Changing a nanobody against a ribosome-associated protein

The surface this nanobody covers is mostly a set of beta strands, together with neighbouring loops, on an HPF/RaiA family ribosome-associated protein from an Acidobacteriota bacterium. It mixes small polar side chains, hydrophobic patches and several arginines. Every structure here is computed, and every reported effect comes from a prediction about the interface rather than a measurement.

Target sequence: MRMVIGQSTGWPPGSADLIRTRLEFALGRFAGRVRSLRVSCTDVNGARGGVDKRCLISIRLTRSHRVIVIDDVDADHAIAIDRAAHRAARAVARAVEWEHDWRVTPR

Starting nanobody: QVQLQESGGGLVQAGGSLRLSCVASGRTFDLDLHVWFRQAPGKERKFVAAIEDGATSYAESVKGRFTISRDNAKNTVHLQMNSLKPEDTAVYYCHSFDQSTAAQYWGKGTQVTVSS

Computed backbone of the complex, before any changes:
């Protein structure tokens, strides 16, 4: 599964490895359907003035003209990553099911 | 080095339209994912729309009203915003991702204000 991870310098060391591990676990059963996966890790200003961590995941499926985007923000980078990965897996599962239903011959 | 510059913001009455532009300058030819975010006063920055190689995605709150596109003029991404509402009031940020280097770029934002 091809994965490109970009992160700002403010993210903890090892964040890229954590992202790879979580996404491989969450999306591994769909590896044959994922054409490309991009992860953008950035810092954003929190609503209360702190620094939040943004995990943006962009997913292109094989045989699809749609991009799936998951945008998750948390003060804790590991929470943002874990929640984004679970949401990504659900979004991919739904997209794969929709394409299957679309291609089934109607009665 | 890449720099992103948003333009097209301003004050508009509810129901009106604006077209935002994001122009990339510098080494820009491998930028492949472009995203618009917005940040309302006192709120966190939220996803609005994305385009990657012609494929698009939209936040539910803007579907049917906003359209993201990439211009044949190189390195320009647009956000057409129609049927604007006061809740669309925010600073709009352009974000781009370079697939070859994993580099990420942000613009400085453009203010959109929708009056009732």
């Amino acid at each position: 599964m091809r994965m490109v991870i970009g992160q700002s310098t403010g993210w903890p060391p090892g964040s890229a490895d954590l992202i790879r591990t979580r996404l491989e676990f969450a999306l591994g059963r769909f590896a044959g359907r994922v054409r490309s996966l991009r992860v953008s890790c950035t810092d954003v200003n929190g609503a209360r003035g702190g620094v939040d961590k943004r995990c943006l995941i962009s997913i292109r499926l094989t045989r699809s003209h749609r991009v799936i985007v998951i945008d998750d923000v948390d003060a804790d980078h590991a929470i943002a990553i874990d929640r984004a990965a679970h949401r990504a897996a659900r979004a991919v599962a739904r997209a794969v099911e929709w394409e299957h239903d679309w291609r089934v011959t109607p009665r | 080095q890449v720099q992103l510059q948003e333009s097209g913001g301003g004050l508009v009455q509810a129901g009106g339209s604006l077209r935002l532009s994001c122009v990339a300058s510098g080494r820009t030819f491998d930028l492949d994912l472009h995203v618009w975010f917005r940040q309302a006063p006192g709120k966190e920055r939220k996803f609005v729309a994305a385009i990657e190689d012609g494929a698009t995605s939209y936040a539910e709150s803007v579907k049917g009203r906003f359209t993201i596109s990439r211009d044949n003029a190189k390195n320009t991404v647009h956000l057409q915003m129609n049927s604007l509402k006061p809740e669309d009031t925010a600073v709009y940020y352009c974000h781009s991702f370079d697939q070859s280097t994993a580099a990420q770029y942000w613009g400085k934002g453009t203010q959109v204000t929708v009056s009732s």

Numbering runs sequentially along each chain, without an antibody numbering scheme. At the start, the binder's CDR1 and CDR2 loops meet target R38 and S58, and CDR2 continues to R60 and the loop from H65 to V67. CDR3 lies over target V4, G6, R38 and S40, while the binder's framework covers target R54, L56, V69 and D71. Each mutant is compared with the working design, meaning the best one so far.

A to S at position 55: a much worse binder, by prediction. This CDR2 alanine rests against target H65 and R66, and with serine the complex has no reliable placement. Serine adds only a hydroxyl, which suggests that the spot is sensitive to extra size or polarity. The alanine stays.

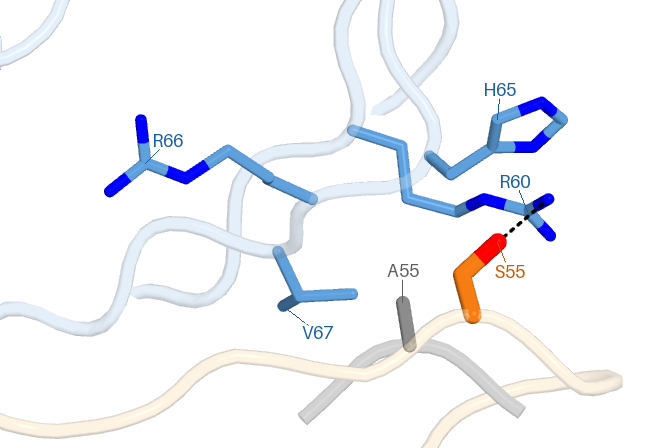
A to S at binder position 55 near target R60, H65, R66 and V67, with the old side chain gray, the new one orange and target residues blue. Only one of the repeated predictions is pictured each time, with dashes for its possible hydrogen bonds; the text follows the consensus of the predictions, so the two can differ.

The swap D to Y at position 32 flags a large predicted loss of affinity. In CDR1, D32 forms a salt bridge with target R38. Tyrosine removes the charge and adds a bulky ring, either of which might explain why no dependable binding arrangement emerges. The swap is dropped.

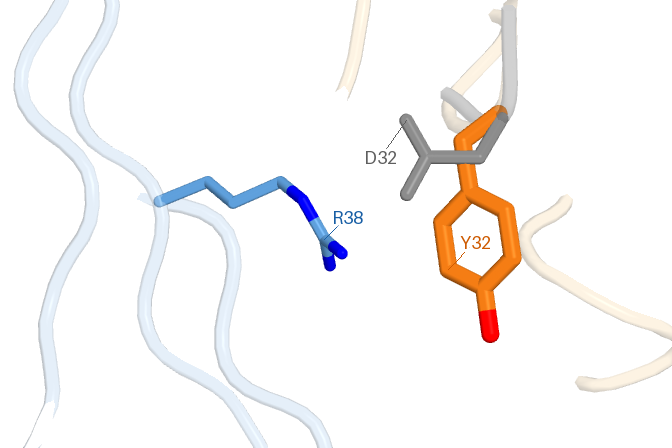
D to Y at binder position 32, beside target R38.

Carrying T to G at position 56, S to R at 57 and Q to S at 99, the binder is predicted to be far weaker than the working design. Binder T56 grazes target V67, S57 rests on it, and Q99 hydrogen-bonds to target R38. The mutant cannot be placed with confidence. Another arginine may be unwelcome on this arginine-rich face, but the swaps cannot be judged separately, and none is kept.

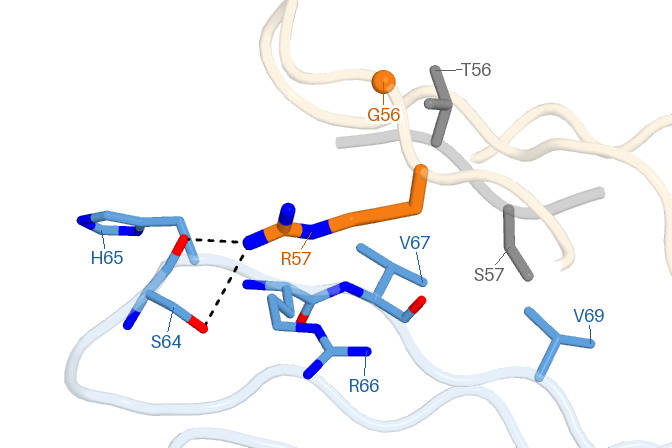
S to R at binder position 57 and T to G at 56, near target H65, R66, V67 and V69.

Together, D to N at position 32, L to V at 33 and F to L at 97 leave the binder much weaker in the prediction. They remove the charge facing target R38, shorten the side chain on target S58, and replace the ring covering target V4, G6, R38 and S40. With no trustworthy complex to inspect, the cause is unresolved, and the set is discarded.

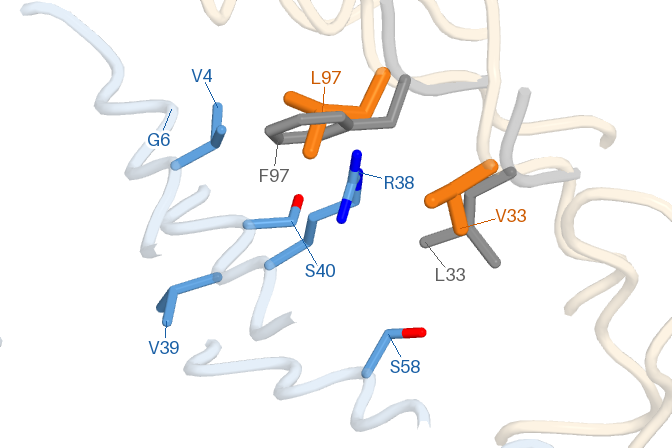
F to L at binder position 97 and L to V at 33, with target V4, G6, R38, S40 and S58.

Introduced together, L to W at position 33, A to S at 55 and F to D at 97 give a severely compromised predicted affinity. The binder's position on the target is again uncertain. Tryptophan could crowd target S58, and aspartate loses the ring's nonpolar cover, but the serine swap is already damaging alone. Nothing carries forward.

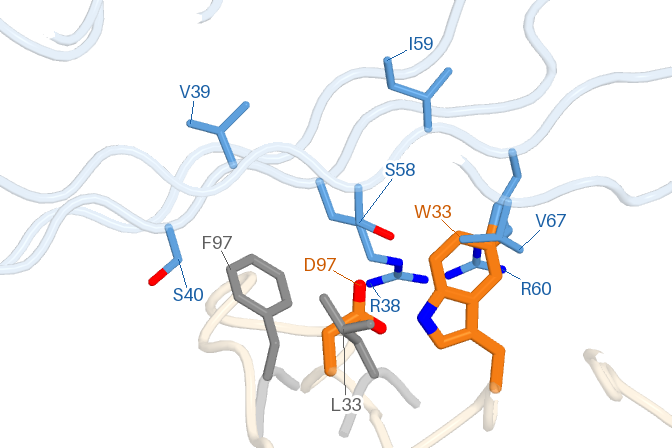
F to D at binder position 97 and L to W at 33, near target R38, S40, S58 and R60.

A to M at position 55: a far worse predicted binder. Methionine is nonpolar like alanine but much longer, and it yields no convincing complex. Taken with serine, this suggests that space beside target H65 and R66 is limited, whatever the polarity. Alanine remains.

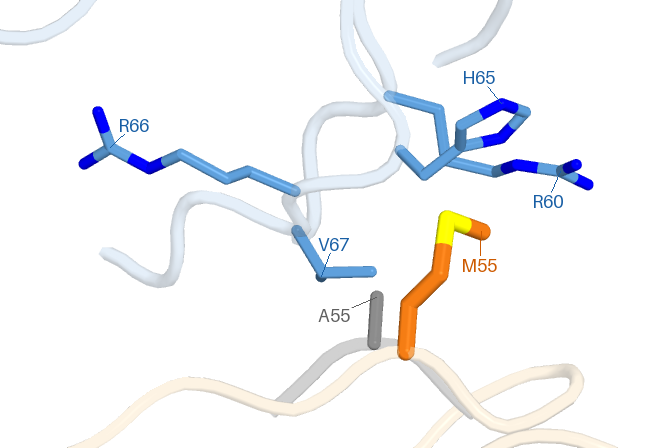
A to M at binder position 55, near target R60, H65, R66 and V67.

On its own, L to V at position 33 signals a steep drop in predicted affinity. Leucine lies against target S58, whereas the valine mutant has no well-defined placement. Valine may lose reach without offering a polar group in return. It is not kept, and it could account for the earlier loss with swaps at 32, 33 and 97.

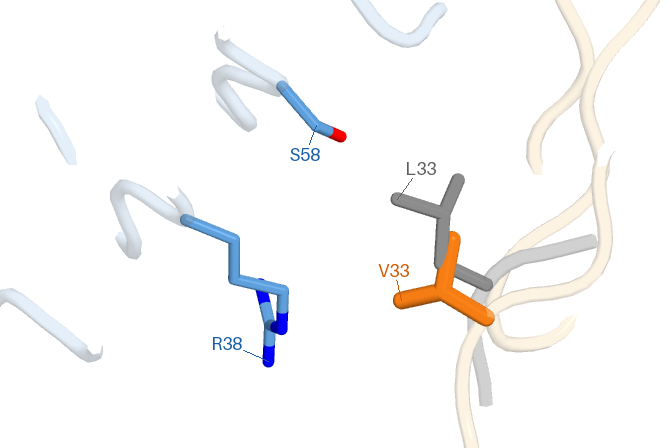
L to V at binder position 33, with target R38 and S58.

With L to T at position 33, F to L at 97 and Q to P at 99, the binder is expected to be stronger than the working design. Binder T33 hydrogen-bonds to target R38 and S58, where leucine only leaned on S58. Threonine is shaped like valine, but its hydroxyl plausibly suits these polar neighbours. Binder L97 makes lighter contact than the ring did, and P99 lies against target R38 without glutamine's hydrogen bond. The salt bridge from binder D32 disappears, so it is dispensable in this setting. No single swap can take the credit, and all three enter the working design.

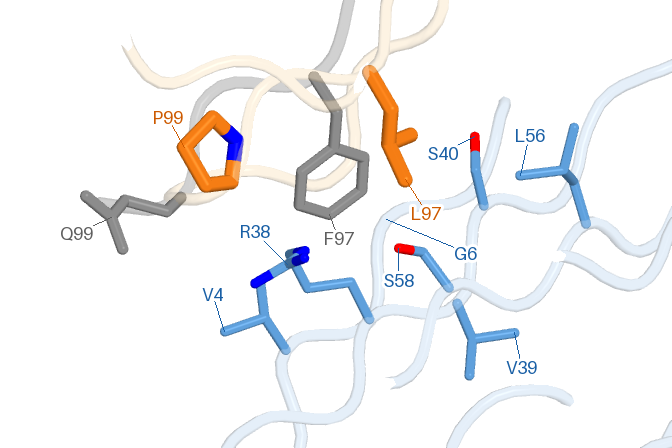
F to L at binder position 97 and Q to P at 99, near target V4, R38, S40, L56 and S58.

D to E at position 30 makes the binder stronger, as modelled. Neither side chain has a steady target contact. Elsewhere, binder F37 shifts from target D71 to R54, and binder R45 trades a like-charge approach to target R54 for a backbone hydrogen bond. However, binder E44 nears the similarly charged target D52, and binder A55 leaves target H65. Any benefit seems indirect, and E30 is kept.

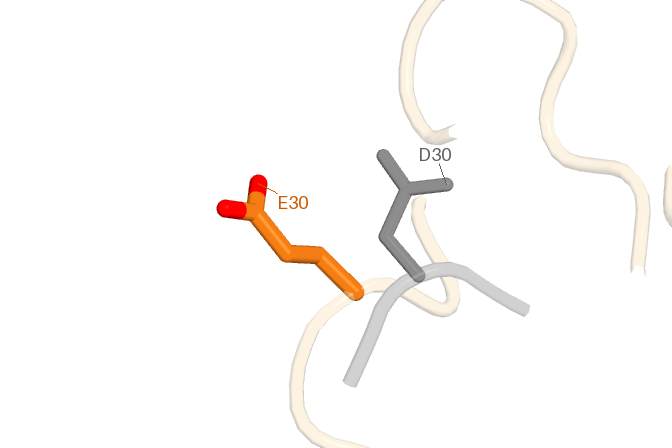
D to E at binder position 30, with no target residue close enough to draw.

Added next, T to N at position 101 gives an improved predicted affinity. This CDR3 position has no lasting contact with the target before or after. Binder V35 now settles against target L56, but the contacts do not show how the swap brings this about. N101 joins the working design.

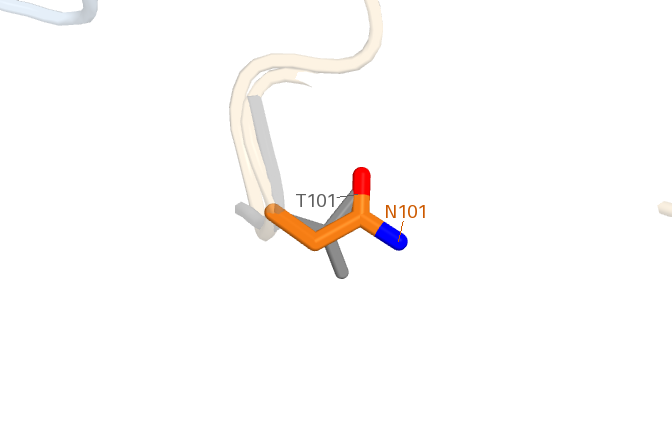
T to N at binder position 101, with no target residue near enough to show.

A to T at position 55: a much poorer binder in the model. Alanine now nestles against target R60, R66 and V67, while threonine rests on target H65 instead. A new salt bridge from binder E52 to target R60 does not compensate. As with serine and methionine, the larger side chain seems not to fit, so alanine stays.

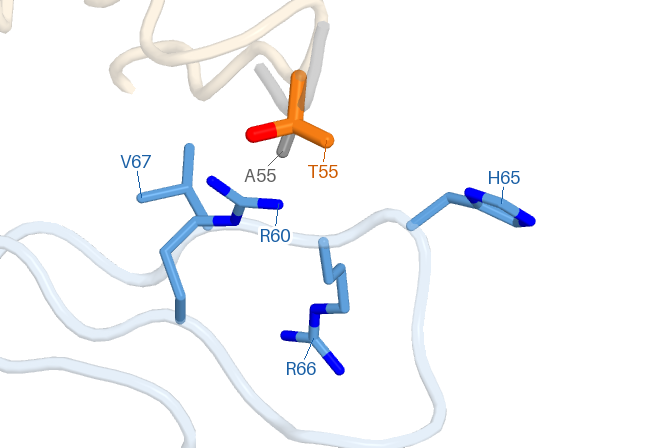
A to T at binder position 55, among target R60, H65, R66 and V67.

Restoring the starting residues with T to L at position 33, L to F at 97 and P to Q at 99 flags a large computed loss of affinity. Old contacts return, including the binder's ring on target V4 and G6 and its D32 salt bridge to target R38. But the hydrogen bonds from binder T33 and the L31 backbone to target R38 vanish, as does that from binder E52 to target S36. How R38 is held may matter more than that salt bridge. The working design keeps its trio.

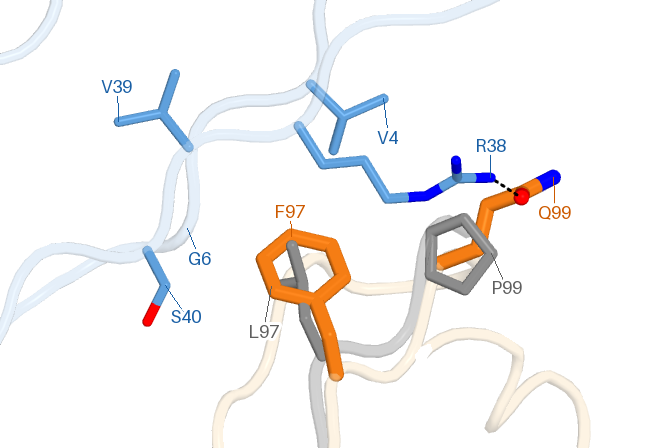
L to F at binder position 97 and P to Q at 99, with target V4, G6, R38 and S40.

Carrying A to W at position 102, the binder is predicted to be much weaker than the working design. Alanine just brushes target V4, I5 and G6, and the mutant gives no credible complex. There is probably too little room against this strand for tryptophan, which is dropped.

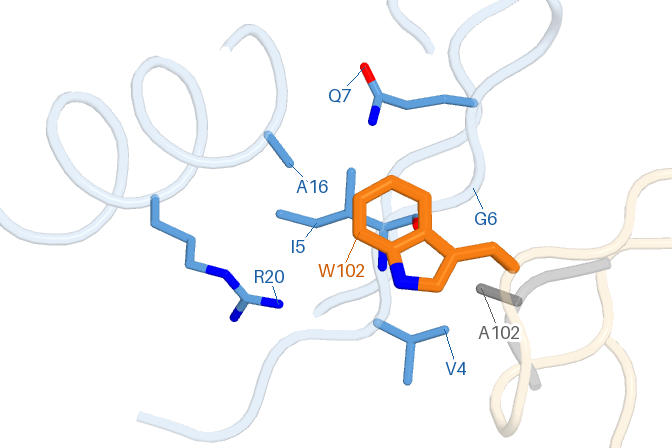
A to W at binder position 102, laid onto the earlier design's pose near target V4, I5, G6 and Q7.

L to I at position 97 leaves the binder far weaker by prediction. Leucine lies on target R38, whereas isoleucine moves to target S40, and binder V35 loses target L56. The two side chains are equally large and both hydrophobic, so the position of the branch probably matters. Leucine is retained.

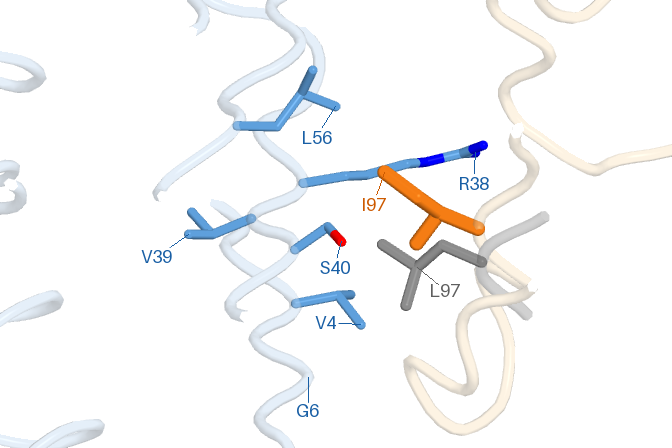
L to I at binder position 97, near target V4, R38, S40 and L56.

Introduced as a set, G to S at position 54, P to T at 99 and Q to R at 104 sharply reduce the computed affinity. Binder G54 has no steady contact, P99 rests on target R38, and Q104 hydrogen-bonds to the backbone of target G6 and C41. Arginine would struggle to copy that amide's bonding, but without a reliable complex no swap can be singled out. All are dropped.

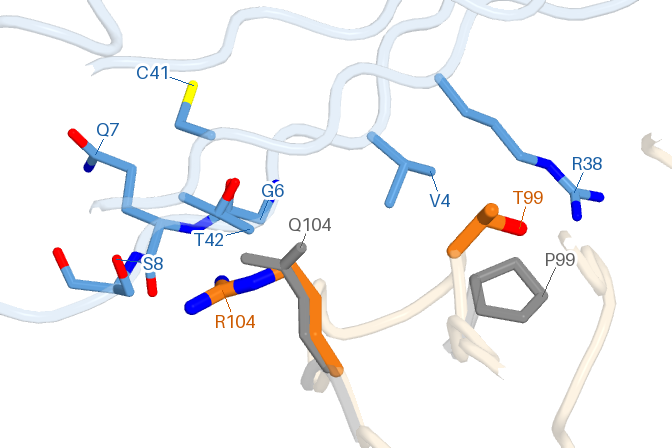
Q to R at binder position 104 and P to T at 99, laid onto the earlier design's pose near target G6, R38, C41 and T42.

S to G at position 57: a better predicted binder. Serine hydrogen-bonds to the backbone of target V67 and lies against V67 and V69, while glycine only skims V67. In exchange, binder T56 pairs backbone to backbone with target H65, and binder E52 gives up hydrogen bonds to target S58 and R60 for a salt bridge with R60. Removing the side chain may let CDR2 settle better along the target loop. G57 is adopted.

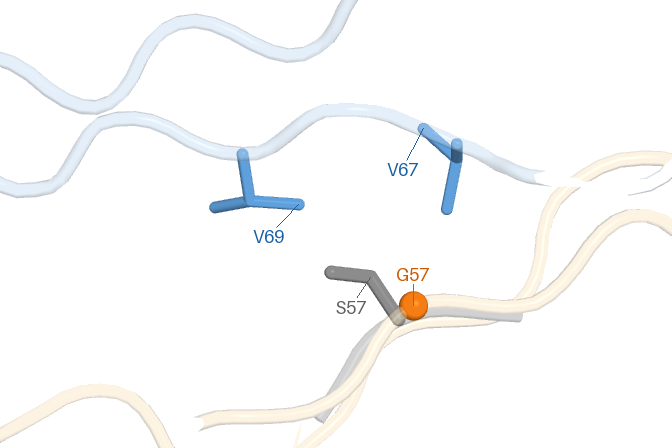
S to G at binder position 57, with target V67 and V69.

The swap P to K at position 99 points to a large fall in predicted affinity. Proline sits against target R38, but lysine hardly reaches R38 or V4. Binder L31 and T33 lose their hydrogen bonds to target R38, although the D32 salt bridge returns. A flexible, positive side chain is plausibly a poor neighbour for this arginine. Proline stays.

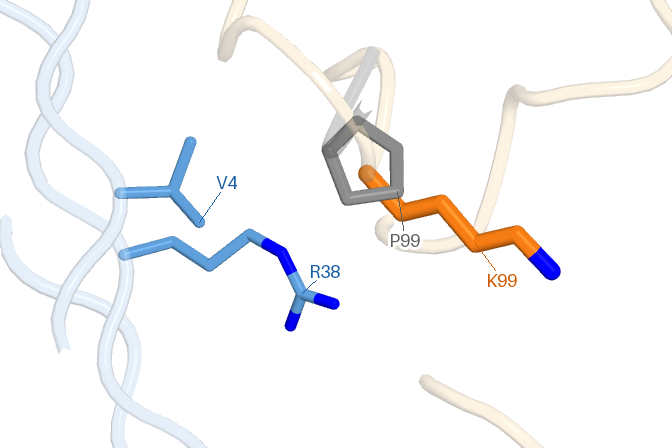
P to K at binder position 99, near target V4 and R38.

With L to N at position 97, the binder is expected to be far weaker than the working design. Leucine now covers target V4 and R38, whereas asparagine only grazes R38 and S40. Binder D53 also loses its salt bridge to target R60. A polar amide probably cannot replace leucine's nonpolar contact, and it is not kept.

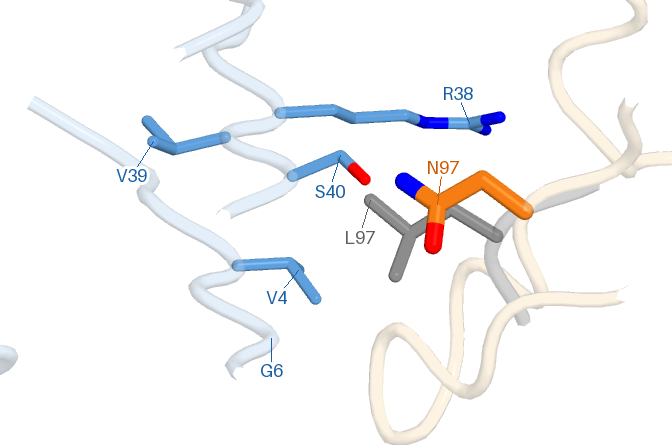
L to N at binder position 97, with target V4, G6, R38 and S40.

L to R at position 31 leaves the binder about equally good in the prediction. Both residues hydrogen-bond to target R38 through their own backbone, which likely explains why the side chain matters little. The working design keeps leucine.

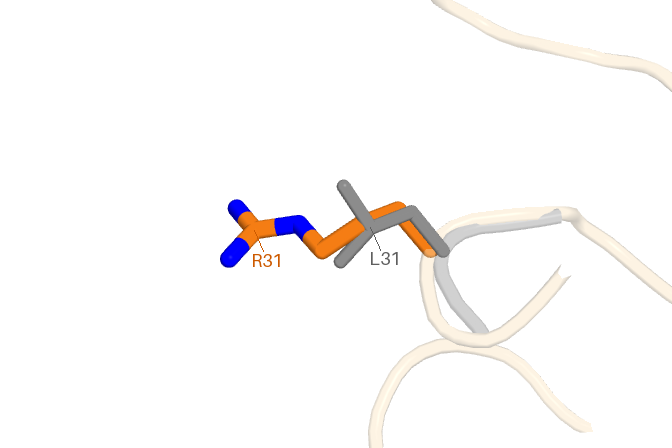
L to R at binder position 31, with no target residue close enough to draw.

The best design overall carries E30, T33, G57, L97, P99 and N101. It is predicted to bind far better than the start, with a confidently modelled interface.

Final nanobody: QVQLQESGGGLVQAGGSLRLSCVASGRTFELDTHVWFRQAPGKERKFVAAIEDGATGYAESVKGRFTISRDNAKNTVHLQMNSLKPEDTAVYYCHSLDPSNAAQYWGKGTQVTVSS

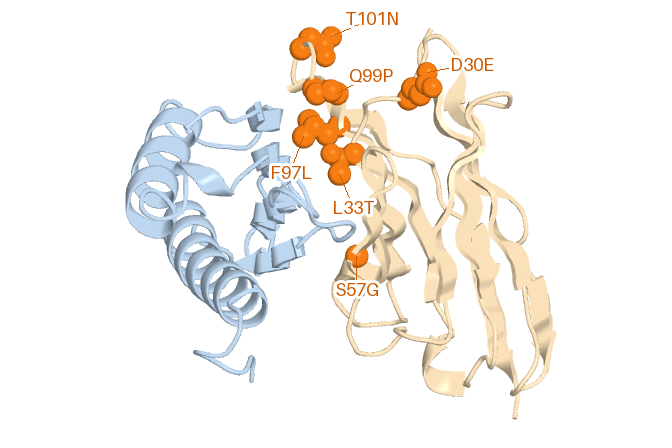
The whole final complex, with the target pale blue, the binder pale orange and side chains that differ from the start as orange spheres.

The predictions favor a binder that surrounds target R38. The binder's L31 backbone and T33 hydroxyl supply hydrogen bonds, E52 supplies a negative charge, and L97 and P99 provide nonpolar cover. T33, L97 and P99 are supported as a set, with leucine preferred to isoleucine or asparagine at 97, and proline to lysine at 99.

In CDR2, the modelled interface pairs acidic E52 and D53 with target R60. It favors alanine at 55 and glycine at 57, with the T56 backbone bonding to target H65 and V67. Elsewhere, the binder's Q104 amide meets the backbone of target G6 and C41, and its framework aromatics F37, F47 and W106 cover target R54, L56, V69, D71 and T42. Binder E30 and N101 are favored for reasons the contacts leave unclear.

The predictions argue against enlarging binder position 55, placing a bulky ring at 102, or putting a positive charge at 99. In the starting design they also disfavor tyrosine at 32 and valine at 33. On this target they favor compact, well-fitted side chains that leave room for hydrogen bonds through the backbone.